# Reading the interface between a minibinder and a leucine-rich repeat protein

The target is a leucine-rich repeat domain-containing protein from Eubacteriales, possibly a single domain of it: MQLEYDIRDDKTAVITRIPQPEAVIVLPSFVEGCPVTEIGTDVISLGKKSIAREIVLPETLIKISERAFTDLRYLKKLSLPAGLKEIADFGIFTCPDLTELYIPASVVTFGQCAFGYMYEHARAYKLNYFTLLCEKDSQAEKYAKEQKIVYRNI

The starting design is a 68-residue minibinder: MPYYELGNGKLLVVVMIRSSDPNATPESIKKLAKKMMEREFPDYKVFKIYAREIEDQLFQVFAVLKKK

Co-folded model of the target and the binder:
């Protein structure tokens, strides 16, 4: 699977584009010896045409950028690593088959509609049948309470 | 214009804009959409707005509006 990326001045990497996403996407922890710390804005090029049903993010990842996982209509599983710190605006948006998502307590920054929402037929709304899995007293729990997103502690 | 109430004085708005301007960009579409949304929802202002081209001359706009 082809990946496009940028290497930053601090020798960290951003995945900027996945032009032909496969059904199962396992992203590398390192590119050119540099840790992958960010999934870039609009990284999935095909959007609703993507066949991606499972994405495994690398353990090095710190940030999911704006609209990174938008319109992934077949996405059923998204594995977030324990070191993840931030999910930006619309970071996980319009993924209707993603009925369950575990967000680790390390995630302390959530953008607008970071997860749990979608659009369909020119309307925006919360995902049906979606449950957040989170630790008690986590920032994910606080966000879900404020947004009235269904959640369960684990 | 369809919207979803997020609570805390915020709205989620997602619109599709087909442009007849061959020079339209995500940035020019954001400016247009911002004006449209603030006109449609005069008690709100655009807080966050993003646009992307999903097909030739067809743009998807995601916005969060916040009550003044």
């Amino acid at each position: 699977m082809q990946l496009e990326y940028d290497i930053r001045d601090d020798k960290t990497a951003v995945i900027t584009r996945i032009p032909q996403p496969e059904a199962v996407i396992v992203l590398p922890s390192f590119v050119e010896g540099c840790p992958v710390t960010e999934i870039g804005t609009d990284v999935i090029s095909l959007g609703k045409k993507s066949i991606a049903r499972e994405i495994v993010l690398p353990e090095t990842l710190i940030k999911i950028s704006e609209r990174a996982f938008t319109d992934l209509r077949y996405l059923k599983k998204l594995s977030l690593p324990a070191g993840l710190k931030e999910i930006a605006d619309f970071g996980i948006f319009t993924c209707p088959d993603l009925t369950e998502l575990y967000i680790p307590a390390s995630v302390v920054t959530f953008g607008q509609c970071a997860f749990g929402y979608m659009y369909e037929h020119a309307r925006a709304y919360k995902l049906n049948y979606f449950t957040l899995l989170c630790e008690k007293d986590s920032q994910a729990e606080k966000y879900a309470k404020e947004q009235k997103i269904v959640y369960r502690n684990i | 214009m369809p919207y979803y109430e997020l609570g805390n004085g915020k709205l989620l708005v997602v619109v599709m804009i087909r442009s007849s301007d061959p020079n339209a960009t995500p940035e020019s579409i954001k400016k247009l959409a911002k004006k449209m949304m603030e006109r449609e929802f005069p008690d709100y202002k655009v807080f966050k707005i993003y646009a992307r081209e999903i097909e030739d001359q067809l743009f998807q706009v995601f916005a969060v509006l916040k009550k003044k």

The binder lays a four-stranded sheet against the target. The site includes an aromatic patch (the target's Phe90, Phe93, Tyr117 and Tyr119), a charged area (Asp42, Glu66, Arg67, Asp71 and Asp89) and the stretch from Ala122 to Lys126.

All structures and effects on binding here are computed by a model, not measured. Mutations are always in the binder, and each mutant is made from and compared with the parent, the best design so far.

## 1. L6K, Q60E and F62V

The binder's Leu6 rests on the target's Cys113 and Tyr117, Gln60 hydrogen-bonds to Tyr119, and Phe62 lies against Arg67, Thr70, Phe90, Phe93 and Tyr119. What do two charges and a smaller side chain do here?

The mutant underperforms by a wide margin in silico, and the model cannot place it with confidence. Lysine on a nonpolar patch and the loss of a large ring are both plausible causes, but their effects cannot be separated.

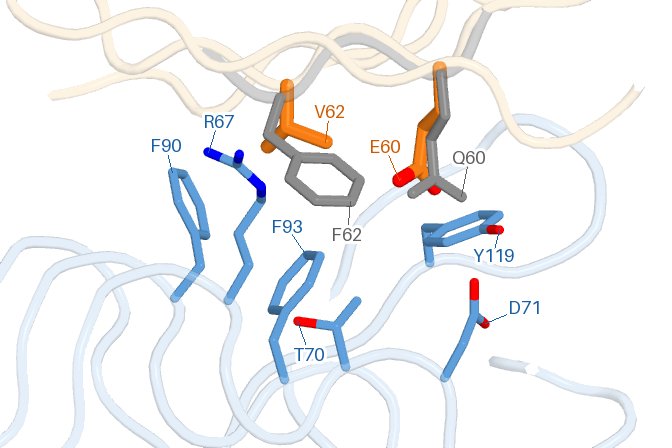
F62V and Q60E, laid onto the parent's pose near the target's Arg67, Phe90, Phe93 and Tyr119, with old side chains gray, new ones orange and target residues blue. These views use one predicted model apiece and draw its polar contacts as dashes; some don't hold up in repeat predictions, and the text doesn't count them.

## 2. F47L

Phe47, on the binder's third strand, touches only the target's Gln112. Can leucine do the same job?

By the model, the mutant is less likely to bind, and its pose is uncertain. A flat ring may cover the glutamine's amide better than a branched chain does.

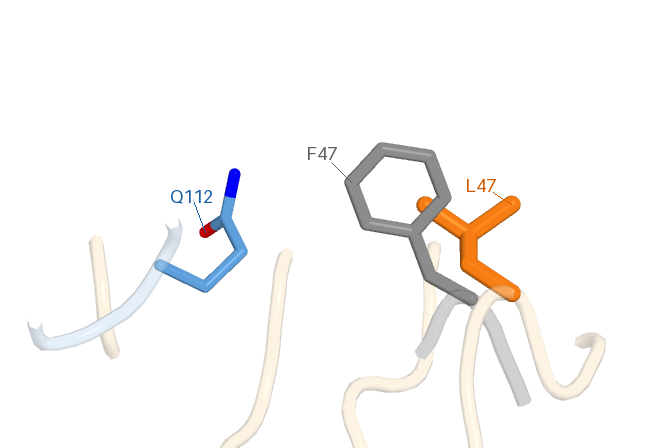
F47L beside the target's Gln112.

## 3. L6S

Leu6, on the first strand, covers the target's Cys113 and Tyr117. What happens with a small, polar serine there?

This mutant underperforms the parent in silico and has no reliable pose. Serine probably offers too little nonpolar surface to cover the patch.

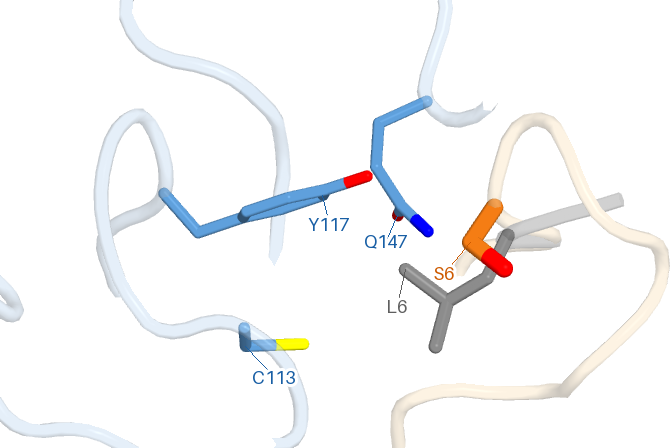
L6S with the target's Cys113, Tyr117 and Gln147.

## 4. Y4E, R39K and P42G

The binder's Tyr4 lies against the target's Tyr117, Ala124, Tyr125 and Lys126. Arg39, in the binder's helix, and Pro42, in a loop, have no lasting target contact. How does changing all three play out?

The mutant far outperforms the parent in silico and becomes the new parent, carrying all three mutations forward. Glu4 touches only Tyr125. The binder's Val14 gains contact with Ala124 and Met16 with Tyr119, while Gln60 loses its hydrogen bond and packing with Tyr119, and Phe62 also leaves that ring. The sheet may be settling differently, though this mutant cannot show which mutation is responsible.

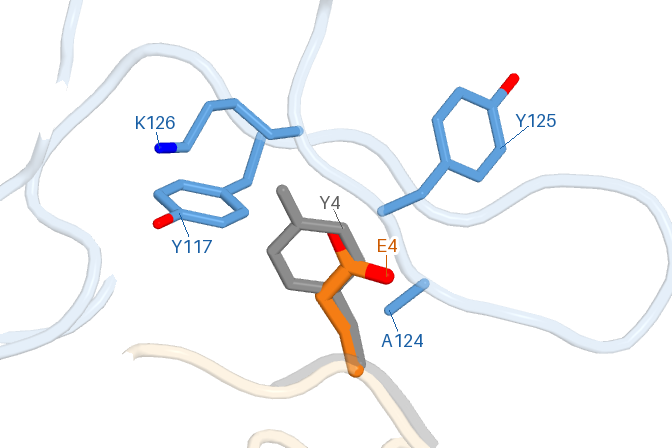
Y4E with the target's Tyr117, Ala124, Tyr125 and Lys126.

## 5. Y50F

Tyr50, on the third strand, sits against the target's Glu66, Arg67, Asp89 and Phe90 and hydrogen-bonds to Asp89. How much does its hydroxyl matter?

Without it, the model finds binding far less likely and settles on no dependable pose. Phenylalanine keeps the ring, so the likely cost is the hydrogen bond to Asp89.

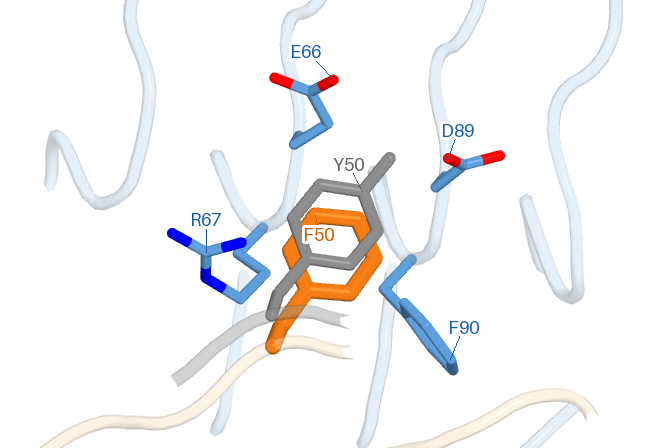
Y50F among the target's Glu66, Arg67, Asp89 and Phe90.

## 6. E4R, Y50D and Q60E

The binder's Glu4 touches the target's Tyr125, Tyr50 bonds to Asp89, and Gln60 now only grazes Tyr119. What follows from rearranging charge at these positions?

In silico, the mutant underperforms badly, with no trustworthy placement. Asp50 would remove the ring and put a negative charge beside the target's Glu66 and Asp89. That could be enough, but the other mutations may contribute.

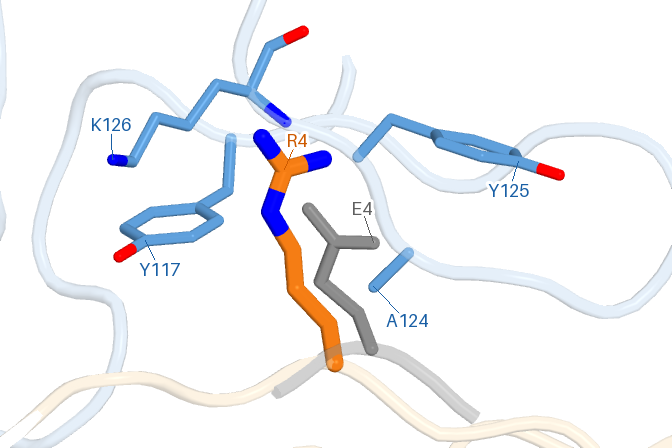
E4R with the target's Tyr117, Ala124, Tyr125 and Lys126.

## 7. P2G, E4S and L6I

Near the binder's N-terminus, Pro2 rests on the target's Arg123, Glu4 on Tyr125, and Leu6 on Cys113 and Tyr117. How does this edge respond to three substitutions?

The mutant is much less likely to bind, by the model. Ile6 keeps leucine's partners and Ser4 hydrogen-bonds to the backbone of Ala124, but Gly2 only brushes Ala122 and Arg123. The binder's Val14 also loses Ala124, and Phe47 loses Gln112. Looser packing may outweigh the new hydrogen bond.

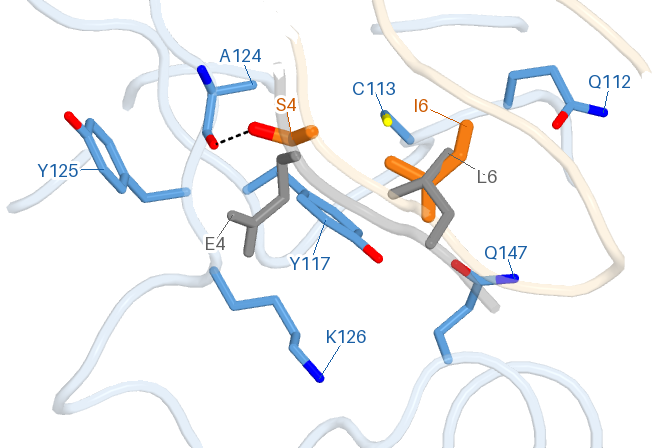
L6I and E4S near the target's Cys113, Tyr117, Ala124 and Tyr125.

## 8. E4Y

The binder's Glu4 touches just the target's Tyr125. What if tyrosine returns while Lys39 and Gly42 stay?

The mutant underperforms in silico. Tyr4 reaches Tyr117, Ala124 and Tyr125, and the binder's Val14 gains Phe93, but Val14 loses Ala124 and Leu12 loses Tyr117. The ring may compete with these neighbors for the same surface. Glutamate might also suit the target's nearby Lys126, although no salt bridge appears. This single change suggests that Y4E supplies at least part of mutant 4's gain.

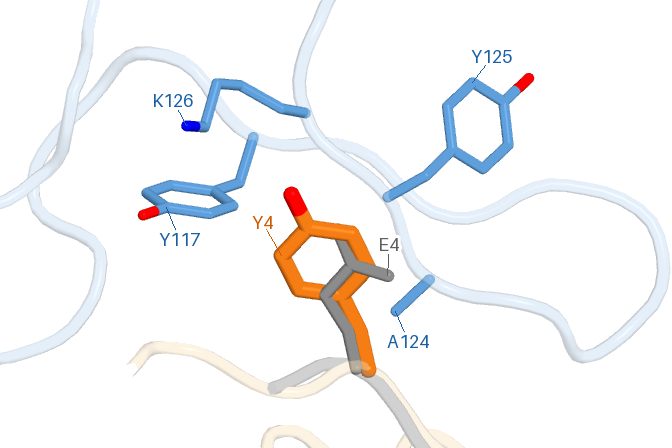
E4Y with the target's Tyr117, Ala124, Tyr125 and Lys126.

## 9. P2A, L6K and K48E

The binder's Pro2 meets the target's Arg123, Leu6 covers Cys113 and Tyr117, and Lys48 forms a salt bridge with Asp89. What comes of changing them together?

Binding becomes far less likely, by the model, and the pose is unresolved. Glu48 would repel Asp89, and Lys6 would bring charge to a nonpolar patch. Either could contribute, as could losing the proline.

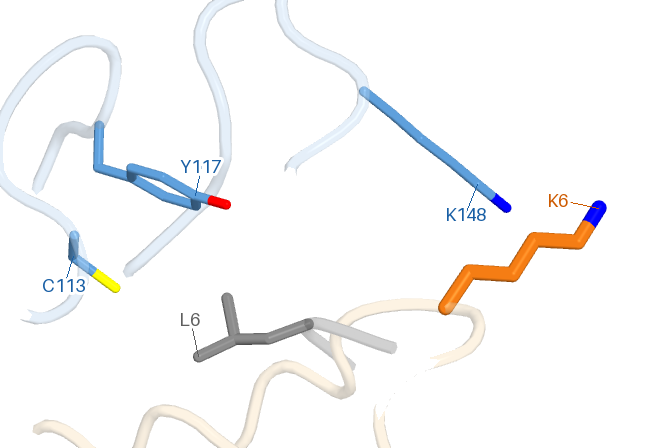
L6K, laid onto the parent's pose, with the target's Cys113, Tyr117 and Lys148.

## 10. E4R, M16V and F47M

The binder's Glu4, Met16 and Phe47 touch the target's Tyr125, Tyr119 and Gln112, respectively. Can arginine, valine and methionine stand in?

The mutant heavily underperforms in silico and cannot be placed reliably. Arg4 would add positive charge near the target's Lys126, Val16 has a shorter reach, and Met47 lacks a ring. None can be singled out.

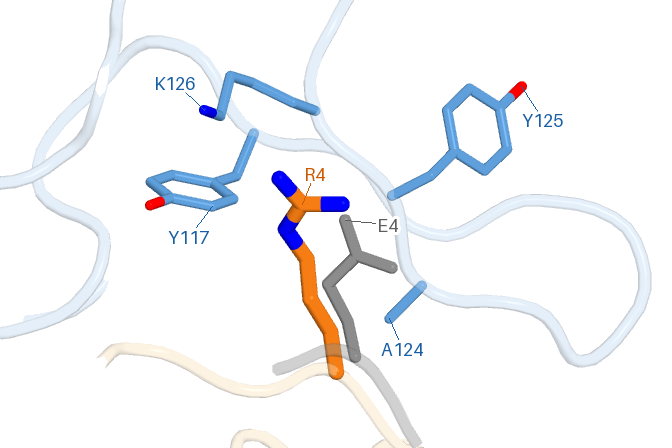
E4R with the target's Tyr117, Ala124, Tyr125 and Lys126.

## 11. R52E

Arg52, on the third strand, forms a salt bridge with the target's Asp42, touches Thr70 and sits close to the like-charged Arg67. How does the opposite charge fare in these mixed surroundings?

The model rates the mutant much less likely to bind and gives no firm pose. Repulsion from the target's Asp42 and nearby Asp71 probably outweighs any attraction to Arg67.

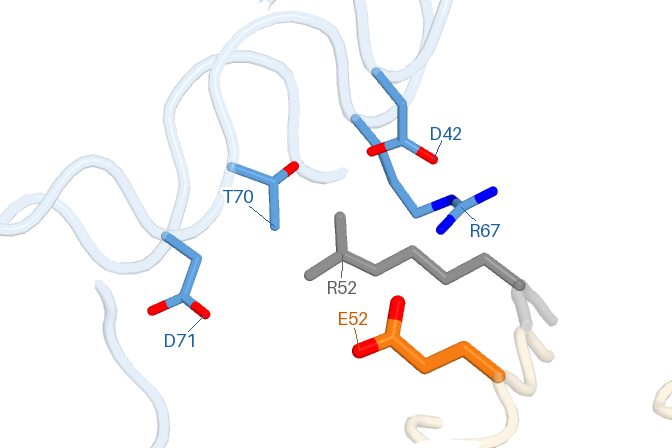
R52E among the target's Asp42, Arg67, Thr70 and Asp71.

## 12. E53K

Glu53, also on the third strand, makes no sustained contact with the target. Does reversing its charge make a difference?

The mutant outperforms the parent in silico and takes its place, so Lys53 is carried forward. The lysine has no lasting target contact either, but the neighboring Arg52 no longer sits close to the target's Arg67 and now pairs with both Asp42 and Asp71. The effect is probably indirect, perhaps through a more positive binder surface near these acids.

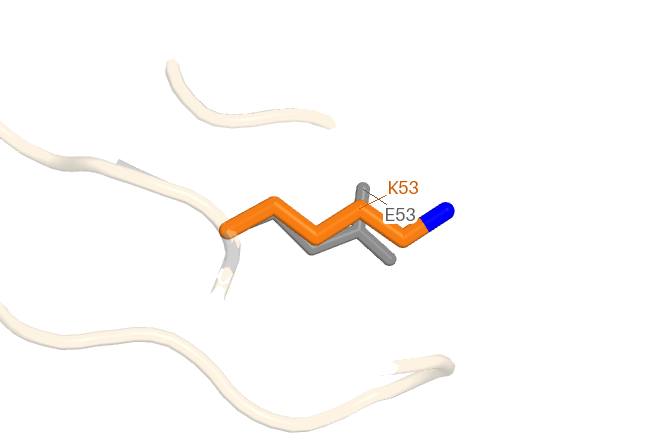
E53K, with no target residue close enough to be drawn.

## 13. F47R, Y50L and A63P

The binder's Phe47 rests on the target's Gln112, Tyr50 bonds to Asp89, and Ala63, on the fourth strand, only skims Phe90. What happens when two rings go and a proline arrives?

This mutant underperforms severely in silico, and its placement is uncertain. Leu50 cannot form the hydrogen bond, and proline lacks the backbone NH that helps strands pair. Damage to both interface and fold is plausible.

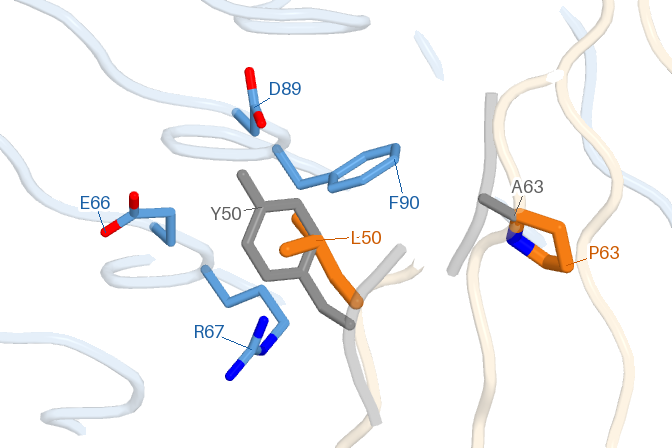
Y50L and A63P near the target's Glu66, Arg67, Asp89 and Phe90.

## 14. P2W, V14I and M16V

The binder's Pro2 touches the target's Arg123, Val14 fits against Phe93, Tyr119 and Ala124, and Met16 lies on Tyr119. Are other nonpolar shapes interchangeable with these?

By the model, the mutant is far less likely to bind, and no convincing pose emerges. Trp2 or Ile14 may crowd the surface, or Val16 may fall short of Tyr119. The cause remains open.

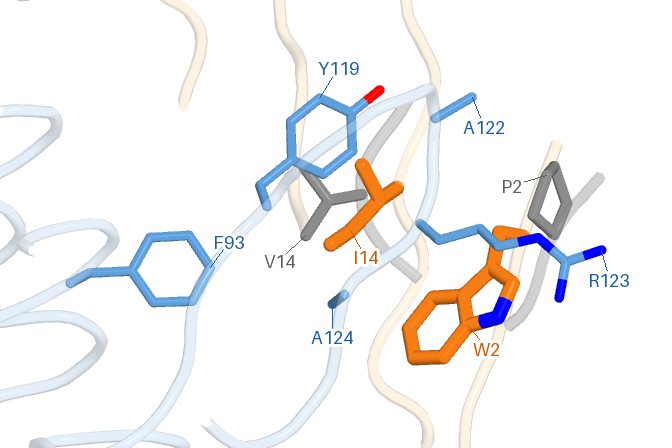
V14I and P2W near the target's Phe93, Tyr119, Arg123 and Ala124.

## 15. L12Q

Leu12, on the second strand, sits among the target's Phe90, Cys113, Tyr117 and Ala124. Can a polar side chain of similar size take its place?

The mutant underperforms sharply in silico and lacks a dependable pose. Glutamine would probably bury its amide with few hydrogen-bond partners.

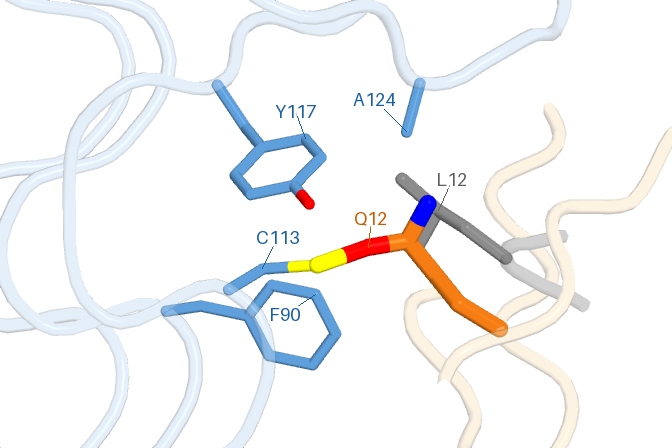
L12Q among the target's Phe90, Cys113, Tyr117 and Ala124.

## 16. L6V, L12I and F62W

The binder's Leu6 and Leu12 share the target's Cys113 and Tyr117, while Phe62 lies against Arg67, Phe90 and Phe93. What do three conservative substitutions do?

The model judges binding much less likely and cannot fix a pose. Valine and isoleucine branch closer to the backbone than leucine, and tryptophan is bulkier than phenylalanine. Shape seems to matter, though the individual effects are unknown.

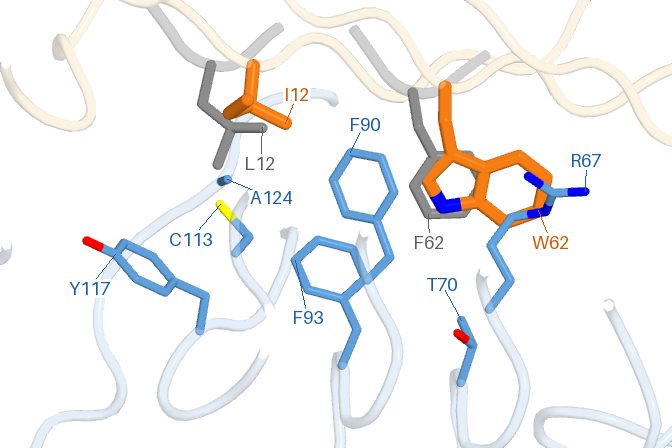
L12I and F62W near the target's Arg67, Phe90, Phe93, Cys113 and Tyr117.

## 17. M16R

Met16, on the second strand, lies on the target's Tyr119. How does a long, charged side chain fare there?

The mutant performs about as well as the parent in silico, and the parent is kept. Arg16 still rests on Tyr119 but comes near the target's like-charged Lys48. Its long stem may substitute for methionine, with no net benefit from the charge.

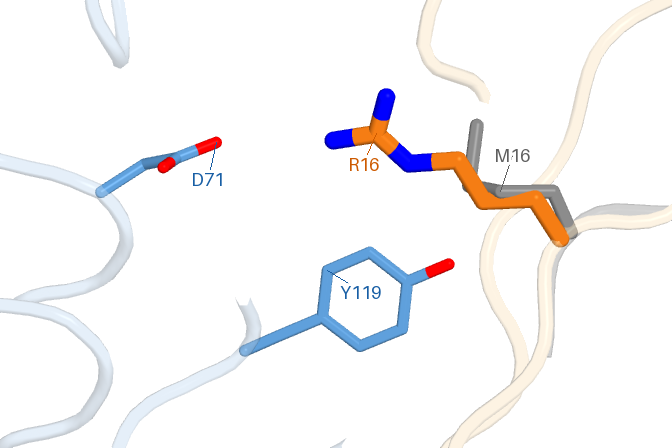
M16R with the target's Asp71 and Tyr119.

## 18. L12E, K48E and R52Q

The binder's Leu12 fills a nonpolar pocket, Lys48 pairs with the target's Asp89, and Arg52 pairs with Asp42 and Asp71. What is the effect of making this face more acidic?

The mutant is far less likely to bind, by the model, and has no reliable placement. Together, the mutations would bury a charge and remove these salt bridges, and either could explain the result.

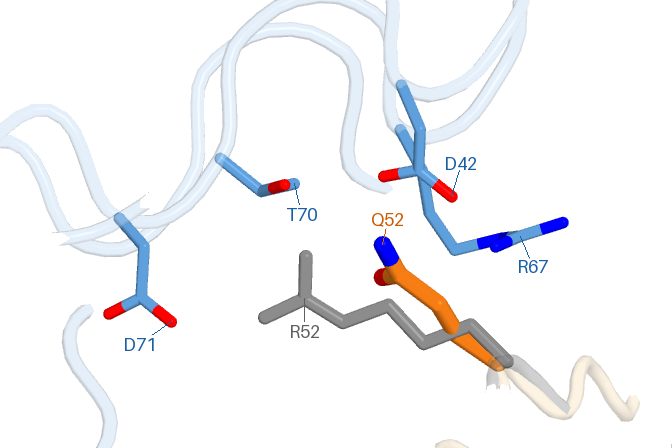
R52Q, laid onto the parent's pose, with the target's Asp42, Arg67, Thr70 and Asp71.

## 19. L12F

Two of Leu12's partners, the target's Phe90 and Tyr117, are aromatic, alongside Cys113 and Ala124. Would a ring suit this pocket?

In silico, the mutant greatly underperforms, with an uncertain pose. Phenylalanine may be too large or rigid. Taken with L12Q, this suggests that the pocket needs both nonpolar character and a leucine-like shape.

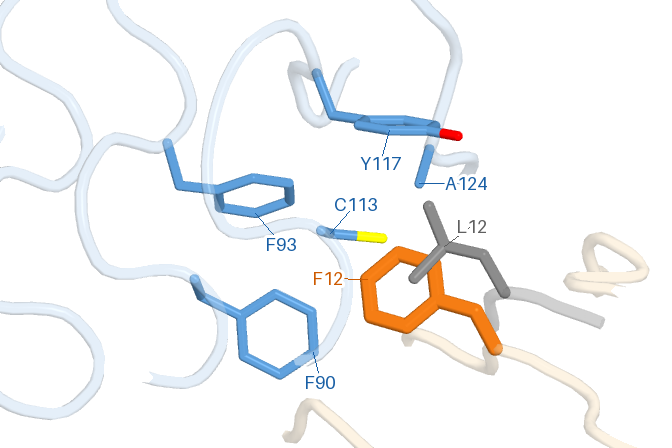
L12F among the target's Phe90, Phe93, Cys113, Tyr117 and Ala124.

## The best design

Mutant 12 is the best overall, carrying Y4E, R39K, P42G and E53K: MPYEELGNGKLLVVVMIRSSDPNATPESIKKLAKKMMEKEFGDYKVFKIYARKIEDQLFQVFAVLKKK

It far outperforms the starting design in silico, and its interface is predicted with confidence.

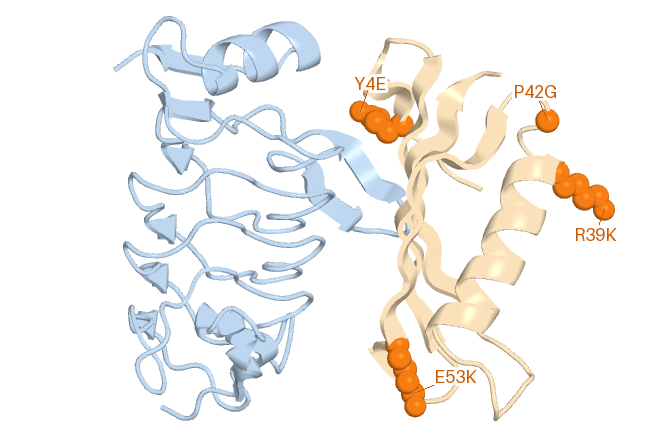
The whole final complex, with the target pale blue, the binder pale orange and the side chains that differ from the start as orange spheres.

## What this target wants from a binder

The predictions favor a closely fitted nonpolar center. The binder's Leu6 and Leu12 cover the target's Cys113 and Tyr117, Val14 meets Phe93, Tyr119 and Ala124, and Phe62 and Val64 lie against Phe90. Single mutations support the two leucines, while the case for the others rests on contacts or combined changes.

Beside that center, the model favors a binder Tyr50 whose hydroxyl can reach the target's Asp89, Arg52 facing Asp42 and Asp71, and a ring at 47 against Gln112. The binder's Lys48 also pairs with Asp89, though it is never changed alone. At the edges, glutamate is preferred to tyrosine at 4 and lysine to glutamate at 53, while 16 accepts methionine or arginine.

The predictions argue against serine at 6, a polar or aromatic side chain at 12, losing the hydroxyl at 50, and acids facing the target's aspartates. As position 4 shows, a side chain that touches more of the target need not improve predicted binding.